Mutating a nanobody against the response regulator Spo0F

The target was stage 0 sporulation protein F (Spo0F) from Bacillaceae, a response regulator in the phosphorelay that initiates sporulation.

Target sequence: MVILVVDDEIGIRLLLEDILSHEGFTVITAENGKEALKQIEIHSIDLMMLDYKLPIIDGIEVVQHLHKNNCGIPVILMSGLIETASEKTENFPQVKSLLEKPFDIQKVVQLVKDILAKSS

The binder was a nanobody of 122 residues, numbered here sequentially along the chain and not by an antibody scheme.

Starting nanobody: QVQLQESGGGLVQAGGSLRLSCAASGTSFIILVAGWYRQAPGKERELVAGIGIFGPTKYADSVKGRFTISRDNAKNTVYLQMNSLKPEDTAVYYCAVMVQFLSGEGGYASYWGQGTQVTVSS

Co-folded model of the target and the binder:
């Protein structure tokens, strides 16, 4: 199972890579939306953890790209502004969950496992 | 607020060793994850090594087998042991950490060190 982590903050990328790799997932990272879209084309991604606010191409634009291209990659959207992110993404079935920052590490692992179990 | 103090850089002959240290200080926190990055003149910054809660997570291919990242949680310090150094390892090395604050509601923040020069002469 391959997880793409998209966040412009180095600490978040290192943290999620650490905990998800420990659980046996393969983790790929991107620091902006443009890089994320490139990784989706290169790799078979099973789940994307996506920051709502990103430089260059933001998180909502990445979700819009997935929708336009009928890409069914499940998305966990991460945000410090959960209400705004909820409103902007309510019409995108790719977005399976919203995760408020700062988040609980154990709940992140369980959320990822729950979403991947439903997709299989 | 957290401050990072990098040390251990300097000039060394090819084949030699250096140990970089990154000591974090400040208000009640723990280090969750950390990494060492480097940037040589005219080149892009690259991740050298990363370490998390469960130990080392990543090494650049160019340093595998020669560099070891480690941490001492009691001292809030991250280390990079650099062995068998090559002129190509010459760069400014930066420590980056993500901390979790222990006061109030908690929270996370990332910090960068100011950098320490490593120069490897042939």
């Amino acid at each position: 199972m391959v997880i793409l982590v998209v966040d412009d903050e180095i600490g978040i990328r290192l943290l999620l890579e650490d905990i998800l790799s420990h659980e046996g997932f393969t983790v790929i990272t991107a620091e902006n939306g443009k890089e994320a879209l490139k990784q989706i084309e290169i790799h078979s991604i099973d789940l994307m953890m996506l920051d709502y606010k990103l430089p260059i191409i933001d998180g909502i634009e990445v979700v819009q790209h997935l929708h336009k291209n009928n890409c069914g990659i499940p998305v966990i959207l991460m945000s410090g502004l959960i209400e705004t992110a909820s409103e902007k993404t309510e019409n995108f079935p790719q977005v399976k969950s919203l995760l408020e920052k700062p988040f609980d590490i154990q709940k992140v692992v369980q959320l990822v496992k729950d979403i991947l179990a439903k997709s299989s | 607020q957290v401050q990072l103090q990098e040390s251990g850089g300097g000039l060394v002959q090819a084949g030699g060793s250096l140990r970089l240290s990154c000591a974090a200080s400040g208000t009640s926190f723990i280090i969750l994850v950390a990494g060492w990055y480097r940037q040589a003149p005219g080149k892009e910054r690259e991740l050298v090594a990363g370490i998390g809660i469960f130990g080392p997570t990543k090494y650049a291919d160019s340093v595998k087998g020669r560099f070891t990242i480690s941490r001492d949680n009691a001292k809030n310090t991250v280390y990079l042991q650099m062995n068998s150094l090559k002129p190509e390892d010459t760069a400014v090395y930066y420590c980056a950490v993500m901390v979790q604050f222990l006061s109030g509601e908690g929270g996370y923040a990332s910090y960068w060190g100011q950098g320490t020069q490593v120069t490897v002469s042939s």

The site lay along a target helix bearing I10, G11, I12, L14, L15, D18 and H22, and extended to the loop containing P102 and F103. At the start, the nanobody's L32 and V33 (CDR1) and M98 (CDR3) covered the helix's hydrophobic face, with framework Y37 and W112 against target I10. CDR2 met target D18 and H22, while Y108 and S110 of CDR3 reached the target loop and E9, respectively.

Every structure and outcome here was a computational prediction, and none came from an assay. Each design was made from, and compared with, the best one so far, called the working design.

1. The K58Y mutant was predicted to bind about as well as the working design. In CDR2, K58 had only grazed target E17, and the tyrosine found no lasting partner, although nanobody Y108 gained contact with target I12. The lysine apparently contributed little, and the mutation was not kept.

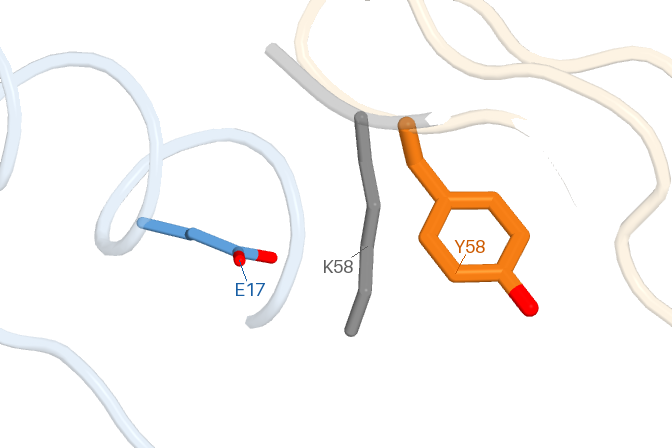
K58Y near target E17, with the old side chain in gray, the new one in orange and target residues in blue. The close-ups each come from a single predicted structure, whose polar contacts are dashed; the text goes by what most predictions agree on, which may be fewer bonds.

2. The G55K/Y108N variant was expected to show binding on par with the working design. In CDR2, K55 made a backbone hydrogen bond to target D18, which glycine had hardly reached. In CDR3, N108 kept the hydrogen bond to the target's F103 backbone but lost the tyrosine's packing on P102. The nanobody also shifted, gaining contacts through L32, L47 and F54 and losing others through T57 and W112. Gains and losses may have cancelled, and neither mutation was retained.

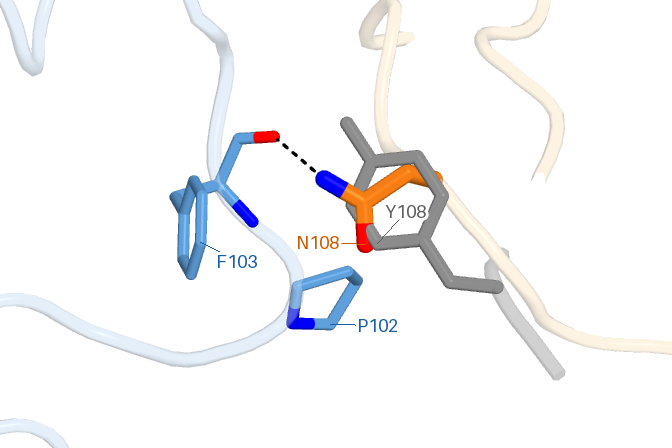
Y108N beside target P102 and F103.

3. As a result of Y108K, predicted affinity decreased. Y108 had rested on target P102 and hydrogen-bonded to the F103 backbone, but with lysine the complex could not be placed reliably. A flexible, charged chain was plausibly a poor substitute for a ring on this nonpolar patch. Tyrosine stayed.

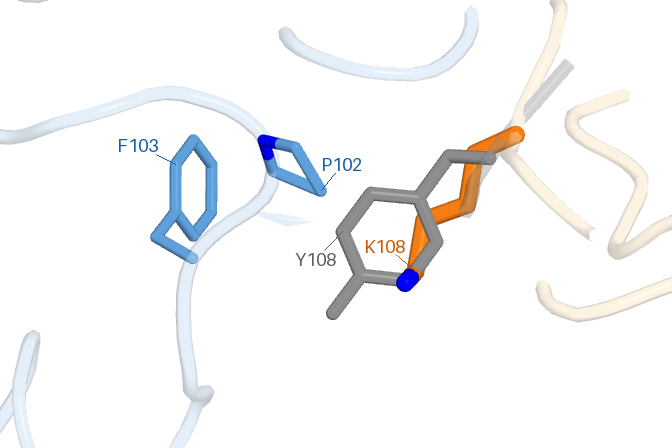
Y108K with target P102 and F103.

4. The G106P mutant was predicted to bind more tightly and became the working design. This CDR3 glycine had made no stable contact, whereas proline packed against target D104. The nanobody shifted, bringing L32 onto target I105, framework L47 onto I10 and the F54 backbone into a hydrogen bond with D18. It gave up the contacts of T57 with target D18 and W112 with I10, and the S110 hydrogen bond to E9. Design 2 had made similar exchanges without benefit, so proline's own packing, or its stiffening of the loop, may have been what mattered.

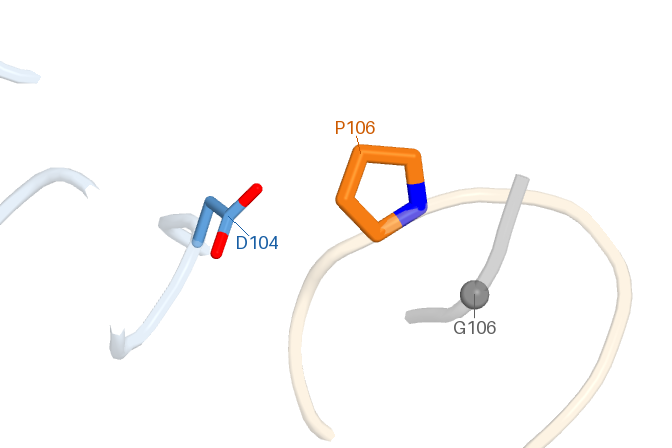
G106P at target D104, with the old binder laid onto the new pose.

5. The V33Y variant was expected to show weaker binding than the working design. In CDR1, valine had packed against target L14 and L15, while tyrosine touched G11 and L14 and lost L15. The compact side chain probably fitted the leucine pair better than a long ring could, and it remained.

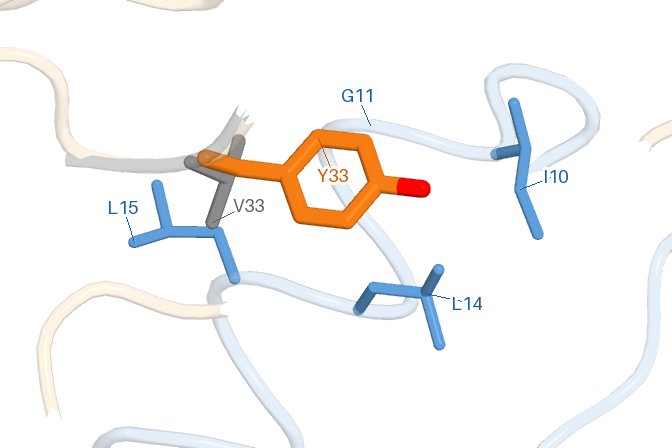
V33Y among target I10, G11, L14 and L15.

6. With Y108V, predicted affinity fell. In the working design, Y108 lay across target I12, P102 and F103. Valine packed on L15 and I105 instead, with a main-chain hydrogen bond to F103. Being hydrophobic was apparently not enough to replace the ring's coverage, and the mutation was dropped.

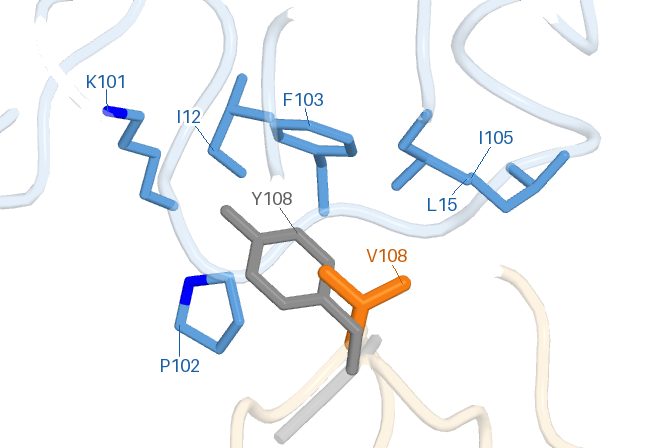
Y108V with target I12, L15, K101, P102, F103 and I105.

7. The F54H mutant was predicted to bind more strongly and was carried forward. This CDR2 phenylalanine had packed on target D18, I19 and H22, with its backbone hydrogen-bonded to D18. Histidine lost the I19 contact in this model but kept the rest and added a side-chain hydrogen bond to D18. A polar ring plausibly suited this partly charged end of the helix.

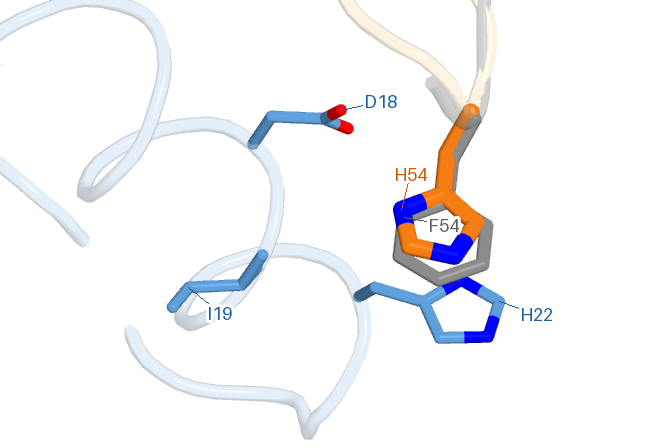
F54H against target D18, I19 and H22.

8. The L32V variant was expected to bind comparably to the working design. Valine packed on target L15 and I105 just as leucine had, and nanobody Q100 picked up a contact with I105. The smaller side chain seemed adequate but offered no advantage, so leucine was left in place.

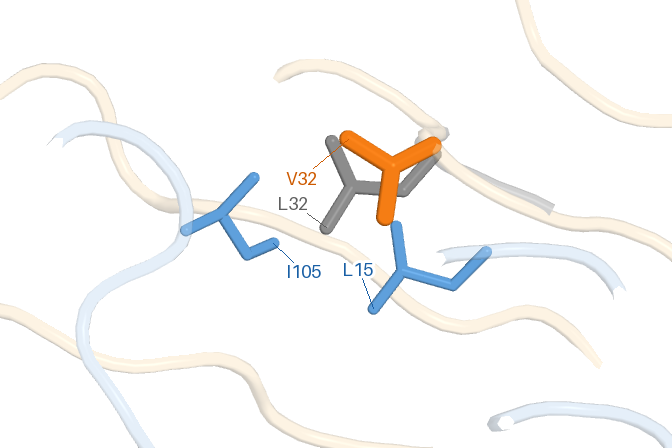
L32V beside target L15 and I105.

9. As a result of G52Y, predicted affinity dropped sharply. This CDR2 glycine had only brushed target L14 and D18, and tyrosine left the nanobody without a dependable pose. Sparse contact need not mean spare room, since a glycine may be what lets a loop approach a helix closely. The mutation was discarded.

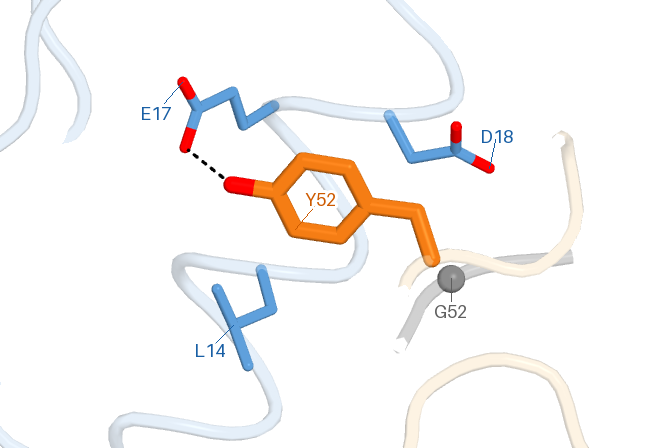
G52Y with target L14, E17 and D18.

10. The K58A/Y108S mutant was predicted to bind less tightly than the working design. Alanine removed a positive charge lying near target R13 and only skimmed I10. Serine hydrogen-bonded to the target's F103 backbone but lacked the tyrosine's packing on I12, L15, P102 and F103. Nanobody M98 also lost contact with target G11, and P106 with D104. The missing ring was the likelier cause, given designs 3 and 6, though the mutations were not separated. Neither was kept.

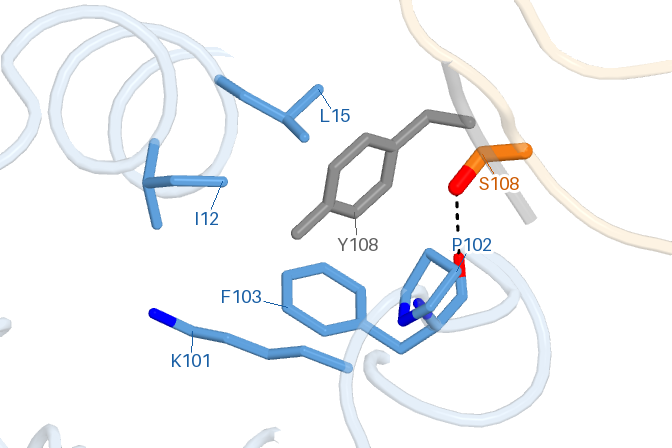
Y108S with target I12, L15, K101, P102 and F103.

11. The P56A/S110D variant was expected to show stronger binding and became the working design. In CDR2, A56 kept the proline's packing on target D18 and added a backbone hydrogen bond to it, as did the neighboring G55. Unlike proline, alanine has a backbone NH to offer a carboxylate. Position 110 in CDR3 had no persistent contact before or after. The contacts thus pointed to P56A, but neither mutation was tried alone.

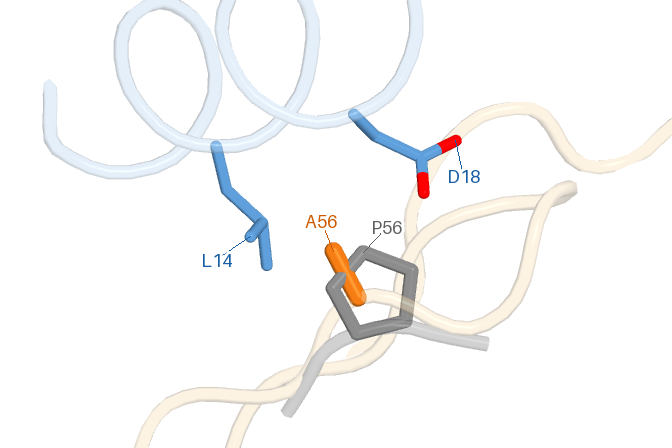
P56A near target L14 and D18.

12. With I51L/M98S, predicted affinity fell steeply. I51 in CDR2 had scarcely touched target L14, whereas M98 in CDR3 had covered G11, I12 and L15. The mutant had no reliable pose. A short, polar serine could have left that hydrophobic patch uncovered, although I51L might also have disturbed CDR2. Both were set aside.

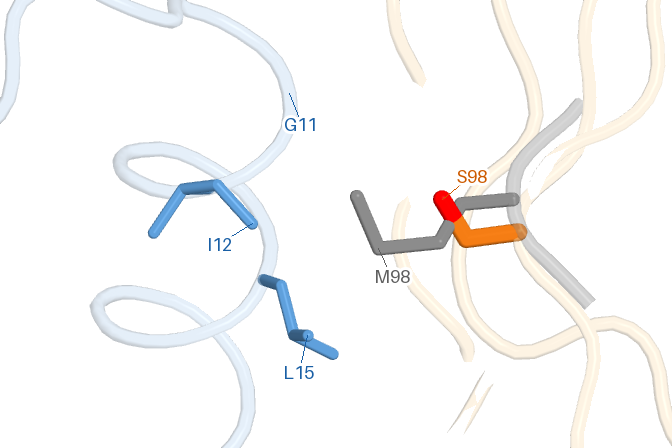
M98S with target G11, I12 and L15.

13. The G52L mutant was predicted to bind far more weakly than the working design. Leucine packed on target L14 and D18, which glycine had only brushed, but the backbones of nanobody I53, G55 and A56 lost their hydrogen bonds to D18. Nanobody K58 gained packing on target L14 and a salt bridge to E17, while D110 came near the like-charged target E9. Together with design 9, this suggested that bulk here pried CDR2 away from D18. Glycine stayed.

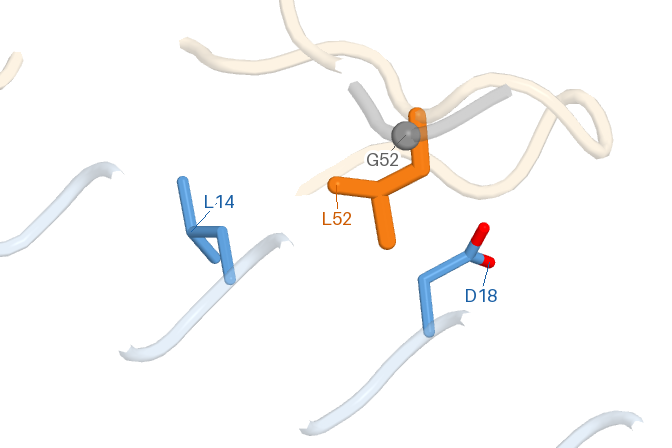
G52L against target L14 and D18.

14. The H54S variant was expected to show much weaker binding. Serine hydrogen-bonded to target D18 through both backbone and side chain and still touched H22, but it lost the ring's packing on D18. Nanobody G55 and A56 lost their hydrogen bonds to D18, A56 lost its packing too, and K58 and D110 acquired the same neighbors as in design 13. A side-chain hydrogen bond alone therefore seemed insufficient, and a ring probably helped seat the loop. Histidine was retained.

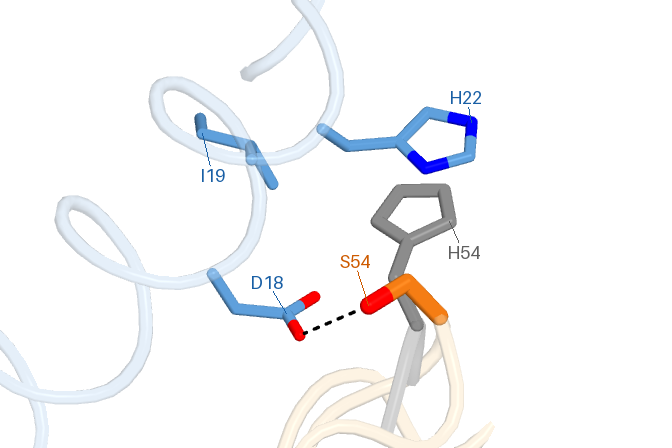
H54S with target D18, I19 and H22.

15. As a result of L32Y, predicted affinity rose greatly, and the mutation was kept. Tyrosine packed on the same target residues as leucine, L15 and I105. The new contacts came from nanobody Q100, which packed on target D104 and hydrogen-bonded to it and to the I105 backbone. The ring may have filled the space more fully and helped position CDR3, which leucine and valine apparently had not done.

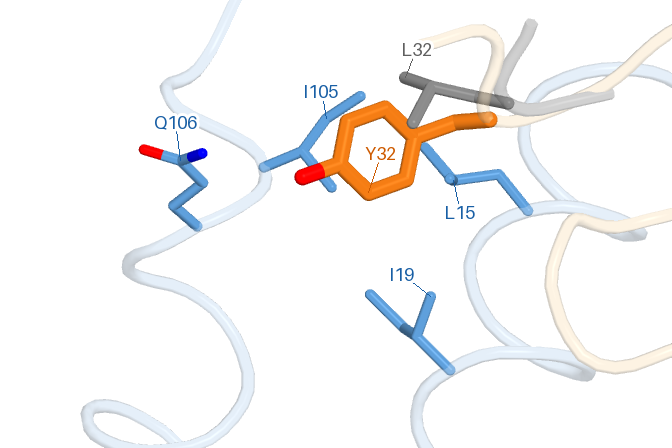
L32Y among target L15, I19, I105 and Q106.

The best design overall was the L32Y/F54H/P56A/G106P/S110D nanobody, which had a confidently modelled interface and was predicted to bind far better than the starting one.

Final nanobody: QVQLQESGGGLVQAGGSLRLSCAASGTSFIIYVAGWYRQAPGKERELVAGIGIHGATKYADSVKGRFTISRDNAKNTVYLQMNSLKPEDTAVYYCAVMVQFLSGEPGYADYWGQGTQVTVSS

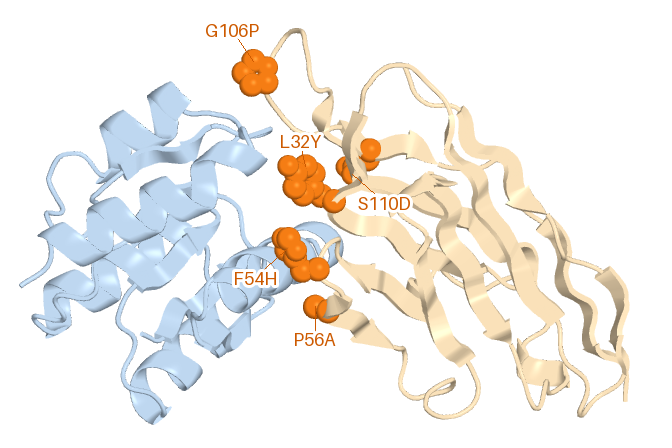
The final complex, with the target in pale blue, the binder in pale orange and side chains that differ from the start as orange spheres.

The predictions favored a binder that covered the target's hydrophobic face closely: tyrosine at nanobody position 32 over L15 and I105, compact valine at 33 on L14 and L15, and methionine at 98 across G11, I12 and L15. Target D18 was best met by the backbone of nanobody residues 53 to 56, with glycine at 52, a histidine ring at 54 and, probably, alanine in place of proline at 56. Along target P102 to I105, they favored CDR3 with tyrosine at 108, proline at 106 and the hydrogen-bonding Q100. They argued against bulk at 33 or 52, serine at 54 and probably at 98, and loss of the ring at 108, which was tolerated only as asparagine alongside G55K. New packing or a new salt bridge did not make up for disrupting the backbone's hold on target D18.